# Designing a nanobody against a GIY-YIG nuclease

The target is a GIY-YIG nuclease from Pseudomonadota, possibly a single domain of it.

Target sequence: MKRQPTVYILASKGNGTLYTGVTSDLVKRVWQHREELAEGFTKKYSVKTLVWFEQHSTMETAITSEKLIKNWKRAWKIRLIKESNPEWRDLYQEIL

Starting nanobody, numbered sequentially rather than by an antibody scheme: EVQLVESGGGLVQAGGSLRLSCVASGITKPILAWAWYRQPPGNERDWVATILDDDTQYADSVKGRFTVSRDNAKNTLYLQMNSLEPEDTATYYCWDNSRRIWGQGTLVTVSS

Predicted complex (target, then binder):
């Protein structure tokens, strides 16, 4: 897929622990999480499955959206995920 | 094309109240998540409040003083601002998170 600013959500499992991030290279970033090469929260809690993403045309809008979503209540993040991915599928293969 | 237009800003004395509006045009479905942001003079744009359906979240600095609400029939988002302080002086912006668009902003000045 084309490199674009992207907001994404990782999960440890269906309805599991969630992590919100932003990147300019989604494939590389998700690969790093899947290989547990990124230190911190996602490695500690095995939060590595891509369950939601949204591409943006600018990094400015991606960062704005990521900061907003990161501070959402858990229920709002779950609703966002289930709207497009009700089965909590691993979306990694779809972005390759 | 969807557009957001804010209004209701102006000059108000500390302790006073204002009600801001953001009207969305060109939409066929209600906006899922709307947010208010503000940009104080010479500073970055800061998050103020978000509404998703009828549920809300607020920045700590405005809790208890500001209330966000919406009227889907009018495609309008509101921000009721009470007990205004000089630190609330800013340009206030409306943000549609799904469409990633801003309004033009409306200036609120709170004098002491």
């Amino acid at each position: 897929m084309k490199r674009q600013p992207t907001v994404y959500i990782l999960a440890s499992k269906g309805n599991g622990t969630l992590y919100t991030g932003v990147t300019s290279d989604l494939v590389k970033r998700v690969w790093q999480h899947r290989e547990e090469l990124a230190e911190g929260f996602t490695k500690k809690y095995s939060v590595k499955t891509l369950v939601w993403f949204e591409q943006h045309s600018t990094m400015e809008t991606a960062i704005t959206s990521e900061k907003l979503i990161k501070n959402w209540k858990r229920a709002w993040k779950i609703r966002l995920i289930k709207e497009s991915n009700p089965e909590w599928r691993d979306l990694y293969q779809e972005i390759l | 094309e969807v557009q957001l237009v804010e209004s209701g800003g102006g000059l108000v004395q500390a302790g006073g109240s204002l009600r801001l509006s953001c009207v969305a045009s060109g939409i066929t479905k209600p906006i899922l998540a709307w947010a208010w942001y503000r940009q104080p003079p010479g500073n970055e744009r800061d998050w103020v409040a978000t509404i998703l359906d009828d549920d809300t979240q607020y920045a700590d600095s405005v809790k208890g003083r500001f209330t966000v609400s919406r009227d889907n029939a009018k495609n309008t988002l509101y921000l009721q601002m009470n007990s205004l302080e000089p630190e609330d002086t800013a340009t206030y912006y409306c943000w549609d998170n799904s469409r990633r668009i801003w309004g033009q902003g409306t200036l609120v000045t709170v004098s002491s």

All structures and binding effects described here are computed predictions, not measurements.

## 1. Leu52Asp and Gln57Ala

With Leu52Asp and Gln57Ala installed, the nanobody is predicted to be a far inferior binder. In the working design, CDR2 residue Leu52 rests against target Trp72, Trp76 and Arg79, while Gln57 hydrogen bonds to the target backbone at Asn71 and Lys73. The variant has no reliable pose. Placing a charge beside two tryptophans and removing the hydrogen-bonding amide could both contribute.

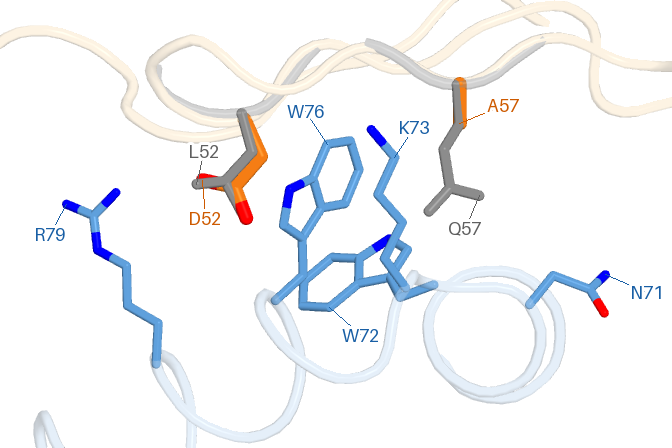
Leu52Asp and Gln57Ala overlaid on the working design near target Asn71, Trp72, Lys73, Trp76 and Arg79, with old side chains gray, new ones orange and target residues blue. In every panel, a dashed line is a polar contact in that particular model; a bond that most other predictions lack is treated as absent in the text.

## 2. Ile51Leu, Asp55Gln and Arg100Glu

The effect of Ile51Leu, Asp55Gln and Arg100Glu is predicted to be much weaker binding. Binder Ile51 has no lasting target contact, but Asp55 forms a salt bridge with target Lys73 and a hydrogen bond to Trp76. In CDR3, Arg100 pairs with target Glu54. Neither salt bridge is possible with the new side chains, although without a dependable model the cause stays open.

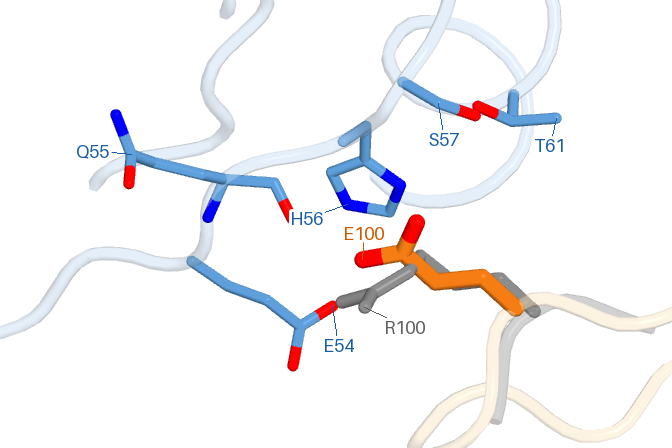
Arg100Glu beside target Glu54, Gln55, His56 and Thr61.

## 3. Gln57Asp and Arg100Glu

The nanobody carrying Gln57Asp and Arg100Glu far outperforms the working design in predicted binding. Asp57 gives up glutamine's hydrogen bonds and touches only target Trp76. Glu100 loses the salt bridge to target Glu54 and the bond to the Gln55 backbone, instead hydrogen bonding to His56 and lying against Thr61.

These contacts do not readily explain so large a gain, and neither replacement can be credited alone. Glu100 is evidently acceptable here, which shifts suspicion in variant 2 toward the other replacements. This variant becomes the working design.

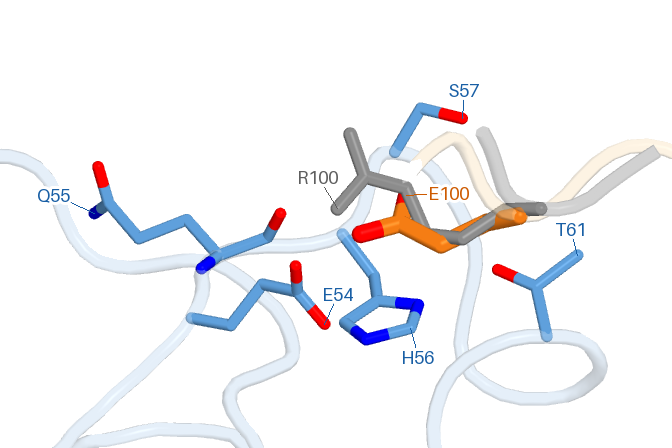
Arg100Glu with target Glu54, Gln55, His56 and Thr61.

## 4. Ala33Trp, Thr56Tyr and Trp95Gln

Predicted binding by the Ala33Trp, Thr56Tyr and Trp95Gln variant trails the working design badly, and no pose is convincing. Ala33 in CDR1 sits against target Trp72, where a tryptophan may not fit. Binder Thr56 makes a backbone hydrogen bond with target Lys73. Trp95 in CDR3 covers the target helix at Thr61, Thr64 and Ser65, a surface that glutamine would probably cover less well.

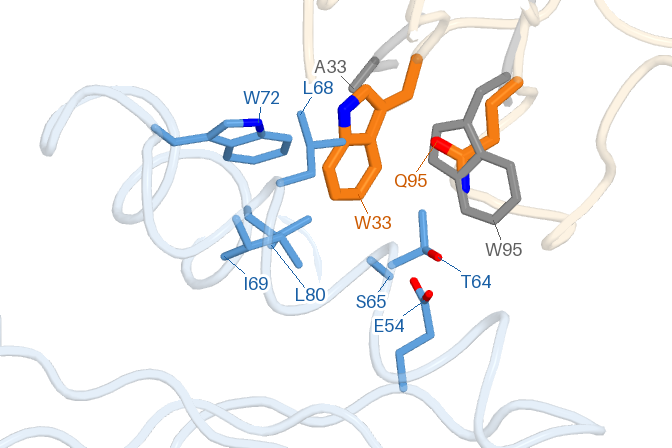
Ala33Trp and Trp95Gln near target Thr64, Ser65, Leu68 and Trp72.

## 5. Leu52Tyr, Asp55Gly and Glu100Asn

Between the working design and the Leu52Tyr, Asp55Gly and Glu100Asn variant, the better predicted binder is the working design, by far. The variant cannot be placed with confidence. It enlarges the side chain facing target Trp72 and Trp76, neutralizes the partner of target His56, and deletes the carboxylate that holds target Lys73. That deletion is a plausible cause, but it is not isolated.

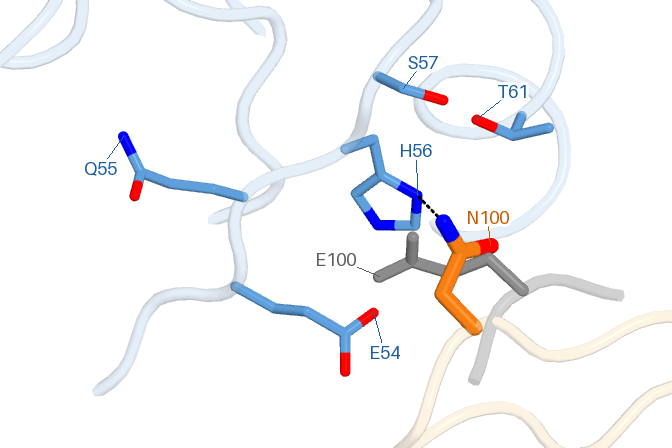
Glu100Asn near target Glu54, His56 and Thr61.

## 6. Leu52Ile, Asp55Asn and Asp57Asn

Checked in silico, Leu52Ile, Asp55Asn and Asp57Asn look like a large downgrade, with no trustworthy pose. The replacements roughly preserve size, but isoleucine branches closer to the backbone and may sit differently on the target tryptophans. The asparagines remove two negative charges near target Lys73, including its salt-bridge partner.

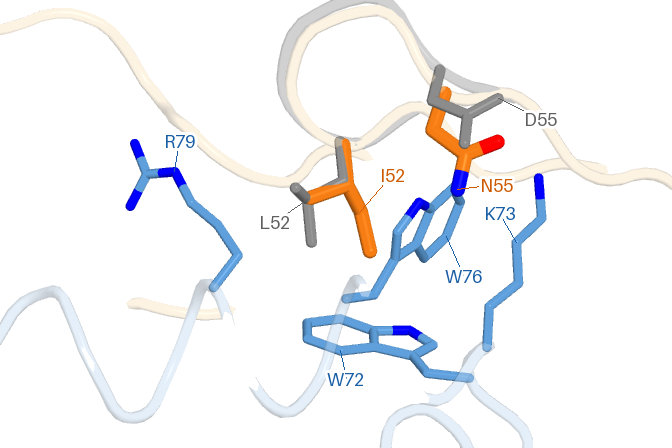
Leu52Ile and Asp55Asn overlaid on the working design beside target Trp72, Lys73, Trp76 and Arg79.

## 7. Asp55Asn and Thr56His

With Asp55Asn and Thr56His in place, the nanobody is expected to be a much poorer binder. Asn55 still leans on target Trp76 but loses both the hydrogen bond to it and the salt bridge to Lys73. Binder His56 only grazes Trp76, and the backbone hydrogen bond with Lys73 disappears. This suggests that the loop's polar links matter beyond simple contact.

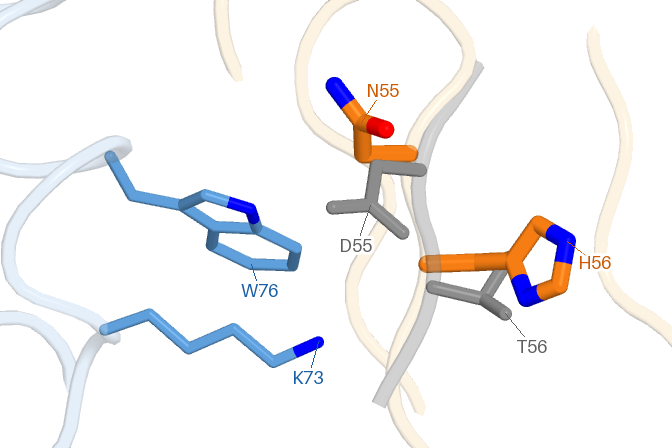
Asp55Asn and Thr56His beside target Lys73 and Trp76.

## 8. Leu32Asp and Thr50Pro

The computed effect of Leu32Asp and Thr50Pro is that binding gets far weaker. Leu32 in CDR1 lies against target Arg79, whereas Asp32 makes no persistent contact despite its complementary charge. Pro50 keeps threonine's contact with target Trp76 and adds Leu68. Binder Ala35 also reaches Leu68, and Tyr37 hydrogen bonds to the target backbone at Thr64.

The added contacts leave the decline unexplained. Proline may strain the start of CDR2, or losing the leucine may be costly.

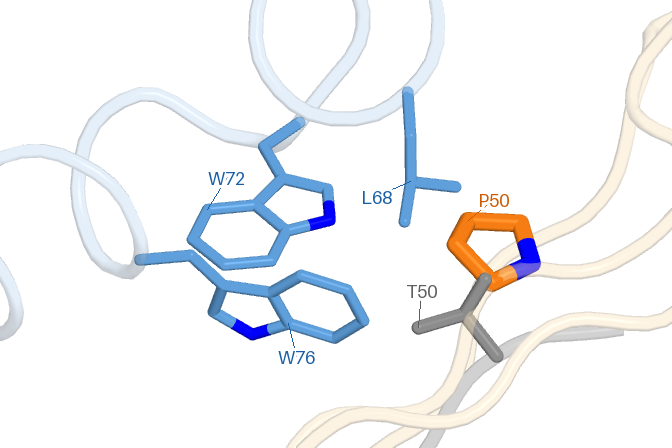
Thr50Pro near target Leu68, Trp72 and Trp76.

## 9. Asp55Gly and Glu100Gln

The nanobody carrying Asp55Gly and Glu100Gln greatly underperforms the working design in the predictions, and its pose is uncertain. Glutamine could in principle still hydrogen bond to target His56, but glycine has no side chain to offer target Lys73 or Trp76. Every variant lacking Asp55 so far has fallen sharply, though always alongside other replacements.

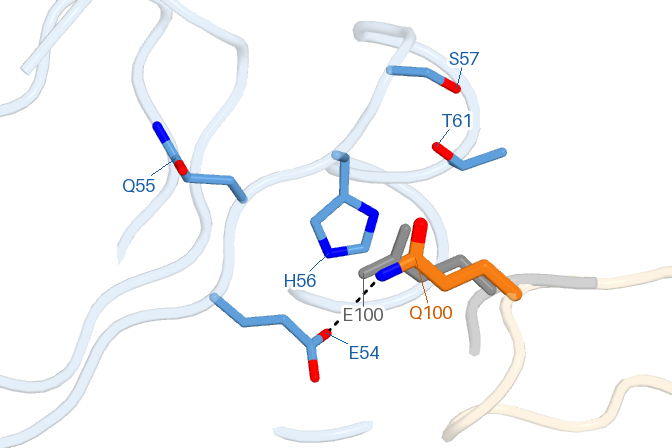
Glu100Gln near target Glu54, His56 and Thr61.

## 10. Leu52Tyr and Asn97Phe

Computed binding by the Leu52Tyr and Asn97Phe variant falls far behind the working design. Asn97 in CDR3 hydrogen bonds to target Ser65 and touches Leu68. Phenylalanine cannot make that bond, and tyrosine adds bulk where Leu52 meets the target tryptophans. With no reliable pose, it is unclear whether either ring, or their combination in this background, is responsible.

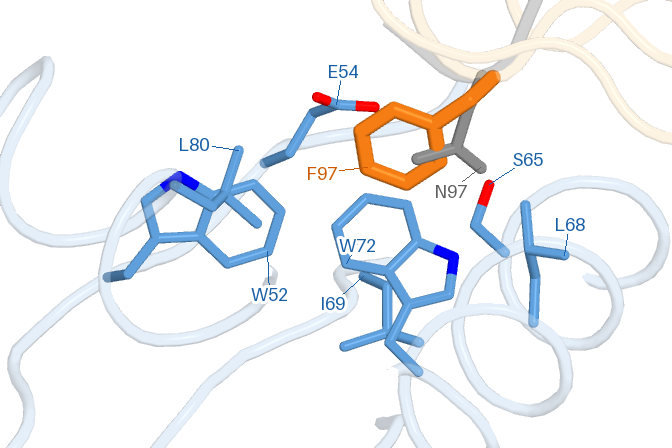
Asn97Phe among target Ser65, Leu68, Ile69, Trp72 and Leu80.

## 11. Leu52Tyr and Glu100His

Of the working design and the Leu52Tyr and Glu100His variant, the better predicted binder is the variant. Tyr52 retains leucine's contacts with target Trp72, Trp76 and Arg79 and adds a hydrogen bond to the Leu80 backbone. His100 keeps glutamate's contacts with target His56 and Thr61 and also hydrogen bonds to Glu54. Elsewhere, binder Ala35, Asp53 and Asp57 gain packing against target Leu68, Arg79 and Lys73, respectively.

Histidine can donate a hydrogen bond to a carboxylate, which may suit this acidic spot. Tyrosine's presence here suggests that it did not by itself sink variants 5 and 10. Both replacements are carried forward.

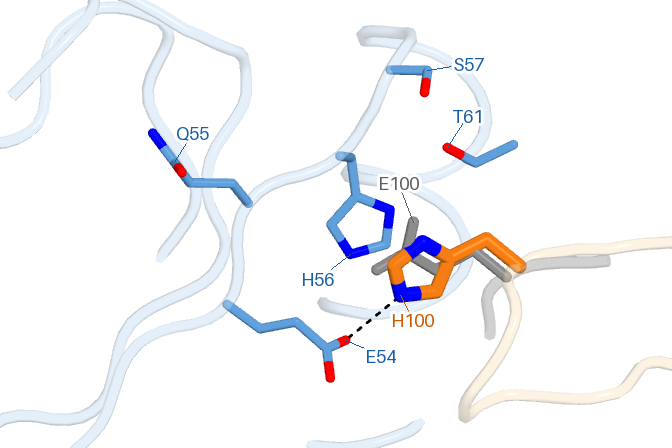
Glu100His beside target Glu54, His56 and Thr61.

## 12. Asp57Pro and His100Phe

Modelled together, Asp57Pro and His100Phe look like a major downgrade and yield no credible pose. Phenylalanine keeps a ring at binder position 100 but cannot reproduce the hydrogen bonds to target Glu54 and His56. Proline may distort CDR2 where Asp57 meets target Lys73 and Trp76.

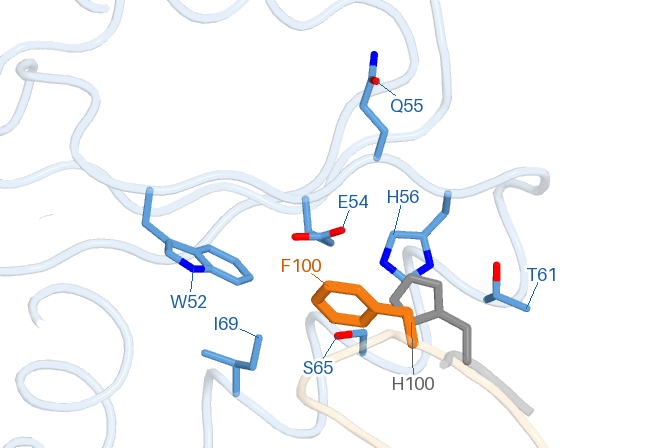
His100Phe near target Trp52, Glu54, His56 and Thr61.

## 13. Tyr52Asp and Asp57Arg

With Tyr52Asp and Asp57Arg installed, the nanobody is predicted to bind far less well, and no pose is secure. As in variant 1, aspartate takes the place of a largely nonpolar side chain against target Trp72 and Trp76. Arg57 also brings positive charge toward target Lys73, which may repel it.

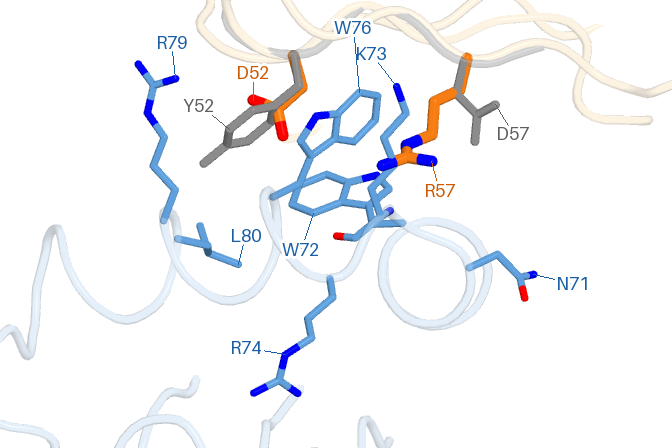
Tyr52Asp and Asp57Arg overlaid on the working design near target Trp72, Lys73, Trp76, Arg79 and Leu80.

## 14. Asp57Ser and Trp95Ser

The effect of Asp57Ser and Trp95Ser is much weaker predicted binding. The variant has no settled placement, but both replacements shrink interface residues. Ser57 offers less to target Lys73 and Trp76, and Ser95 probably leaves Thr61 and Thr64 on the target helix poorly covered.

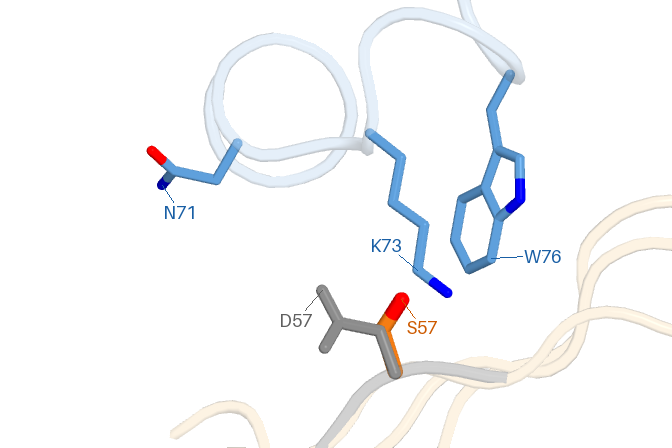
Asp57Ser overlaid on the working design beside target Asn71, Lys73 and Trp76.

## 15. Asp57Asn, Trp95Phe and Ser98Arg

The nanobody carrying Asp57Asn, Trp95Phe and Ser98Arg falls well short of the working design in predicted binding and lacks a dependable pose. Binder Ser98 only brushes target Glu54, and the chance of an arginine salt bridge there does not rescue the variant. The smaller ring over target Thr61 and Thr64, the lost charge near Lys73 or arginine's bulk could each be responsible.

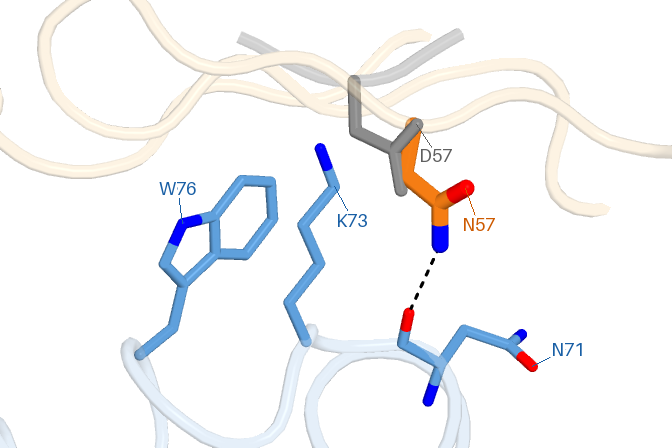
Asp57Asn near target Asn71, Lys73 and Trp76.

## 16. Ala33Val, Asp57Gln and Asn97Phe

Predicted binding by the Ala33Val, Asp57Gln and Asn97Phe variant surpasses that of the working design. Val33 keeps the contact with target Trp72 using a slightly larger side chain. Gln57, the starting residue, restores the hydrogen bonds to the target backbone at Asn71 and Lys73 and lies against Trp72 and Trp76. Phe97 trades the Ser65 bond and Leu68 contact for a nonpolar patch of target Ile69, Trp72 and Leu80. Binder Ala35 loses touch with Leu68.

All three new side chains meet Trp72, so better enclosure of that ring may explain the gain. Tyr52 and Phe97 also appeared together in variant 10, so their value seems to depend on positions 33, 57 or 100. All three replacements are kept.

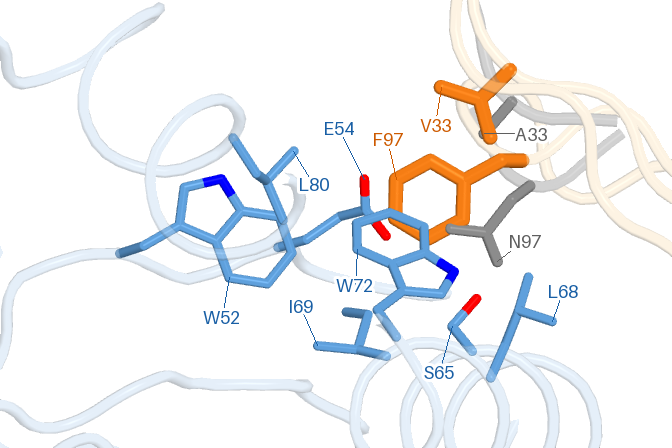
Ala33Val and Asn97Phe near target Leu68, Ile69, Trp72 and Leu80.

## Final design and what the target favors

Variant 16 is the best design overall, with a confidently modelled interface and far better predicted binding than the start. Its net replacements are Ala33Val, Leu52Tyr, Asn97Phe and Arg100His.

Final sequence: EVQLVESGGGLVQAGGSLRLSCVASGITKPILVWAWYRQPPGNERDWVATIYDDDTQYADSVKGRFTVSRDNAKNTLYLQMNSLEPEDTATYYCWDFSRHIWGQGTLVTVSS

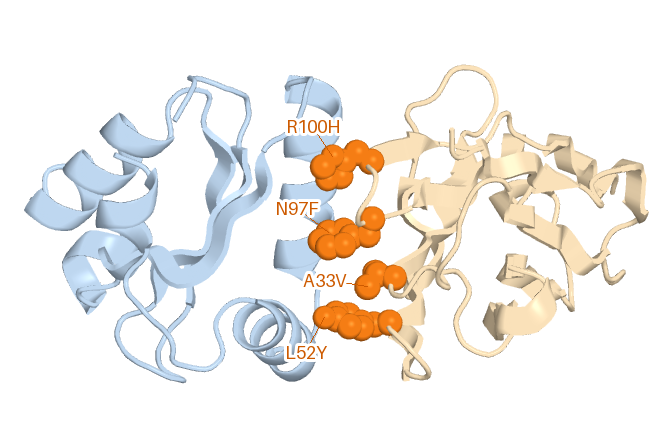
The final complex, with the target pale blue, the nanobody pale orange and side chains that differ from the start as orange spheres.

No replacement was tested alone, so these preferences are inferred from combinations. The predictions favor nonpolar cover around target Trp72, Trp76 and Leu80, supplied by a small residue at binder position 33, leucine or tyrosine at 52 and, in the final background, phenylalanine at 97. Trp95 covers target Thr61 and Thr64, while framework Trp47 and Trp102 stay against target Leu68 and Thr64 without having been varied.

Around this core, the predictions favor acidic partners for target Lys73 and Arg79 (binder Asp55 and Asp53), along with the backbone bond from Thr56. Binder position 57 accommodates glutamine or aspartate. Position 100 suits a hydrogen-bonding side chain, with histidine reaching both target Glu54 and His56.

The predictions disfavor combinations that replace binder Asp55, Thr56 or Trp95, put aspartate at 32 or 52, introduce proline into CDR2, or place tryptophan at 33, arginine at 57 or phenylalanine at 100.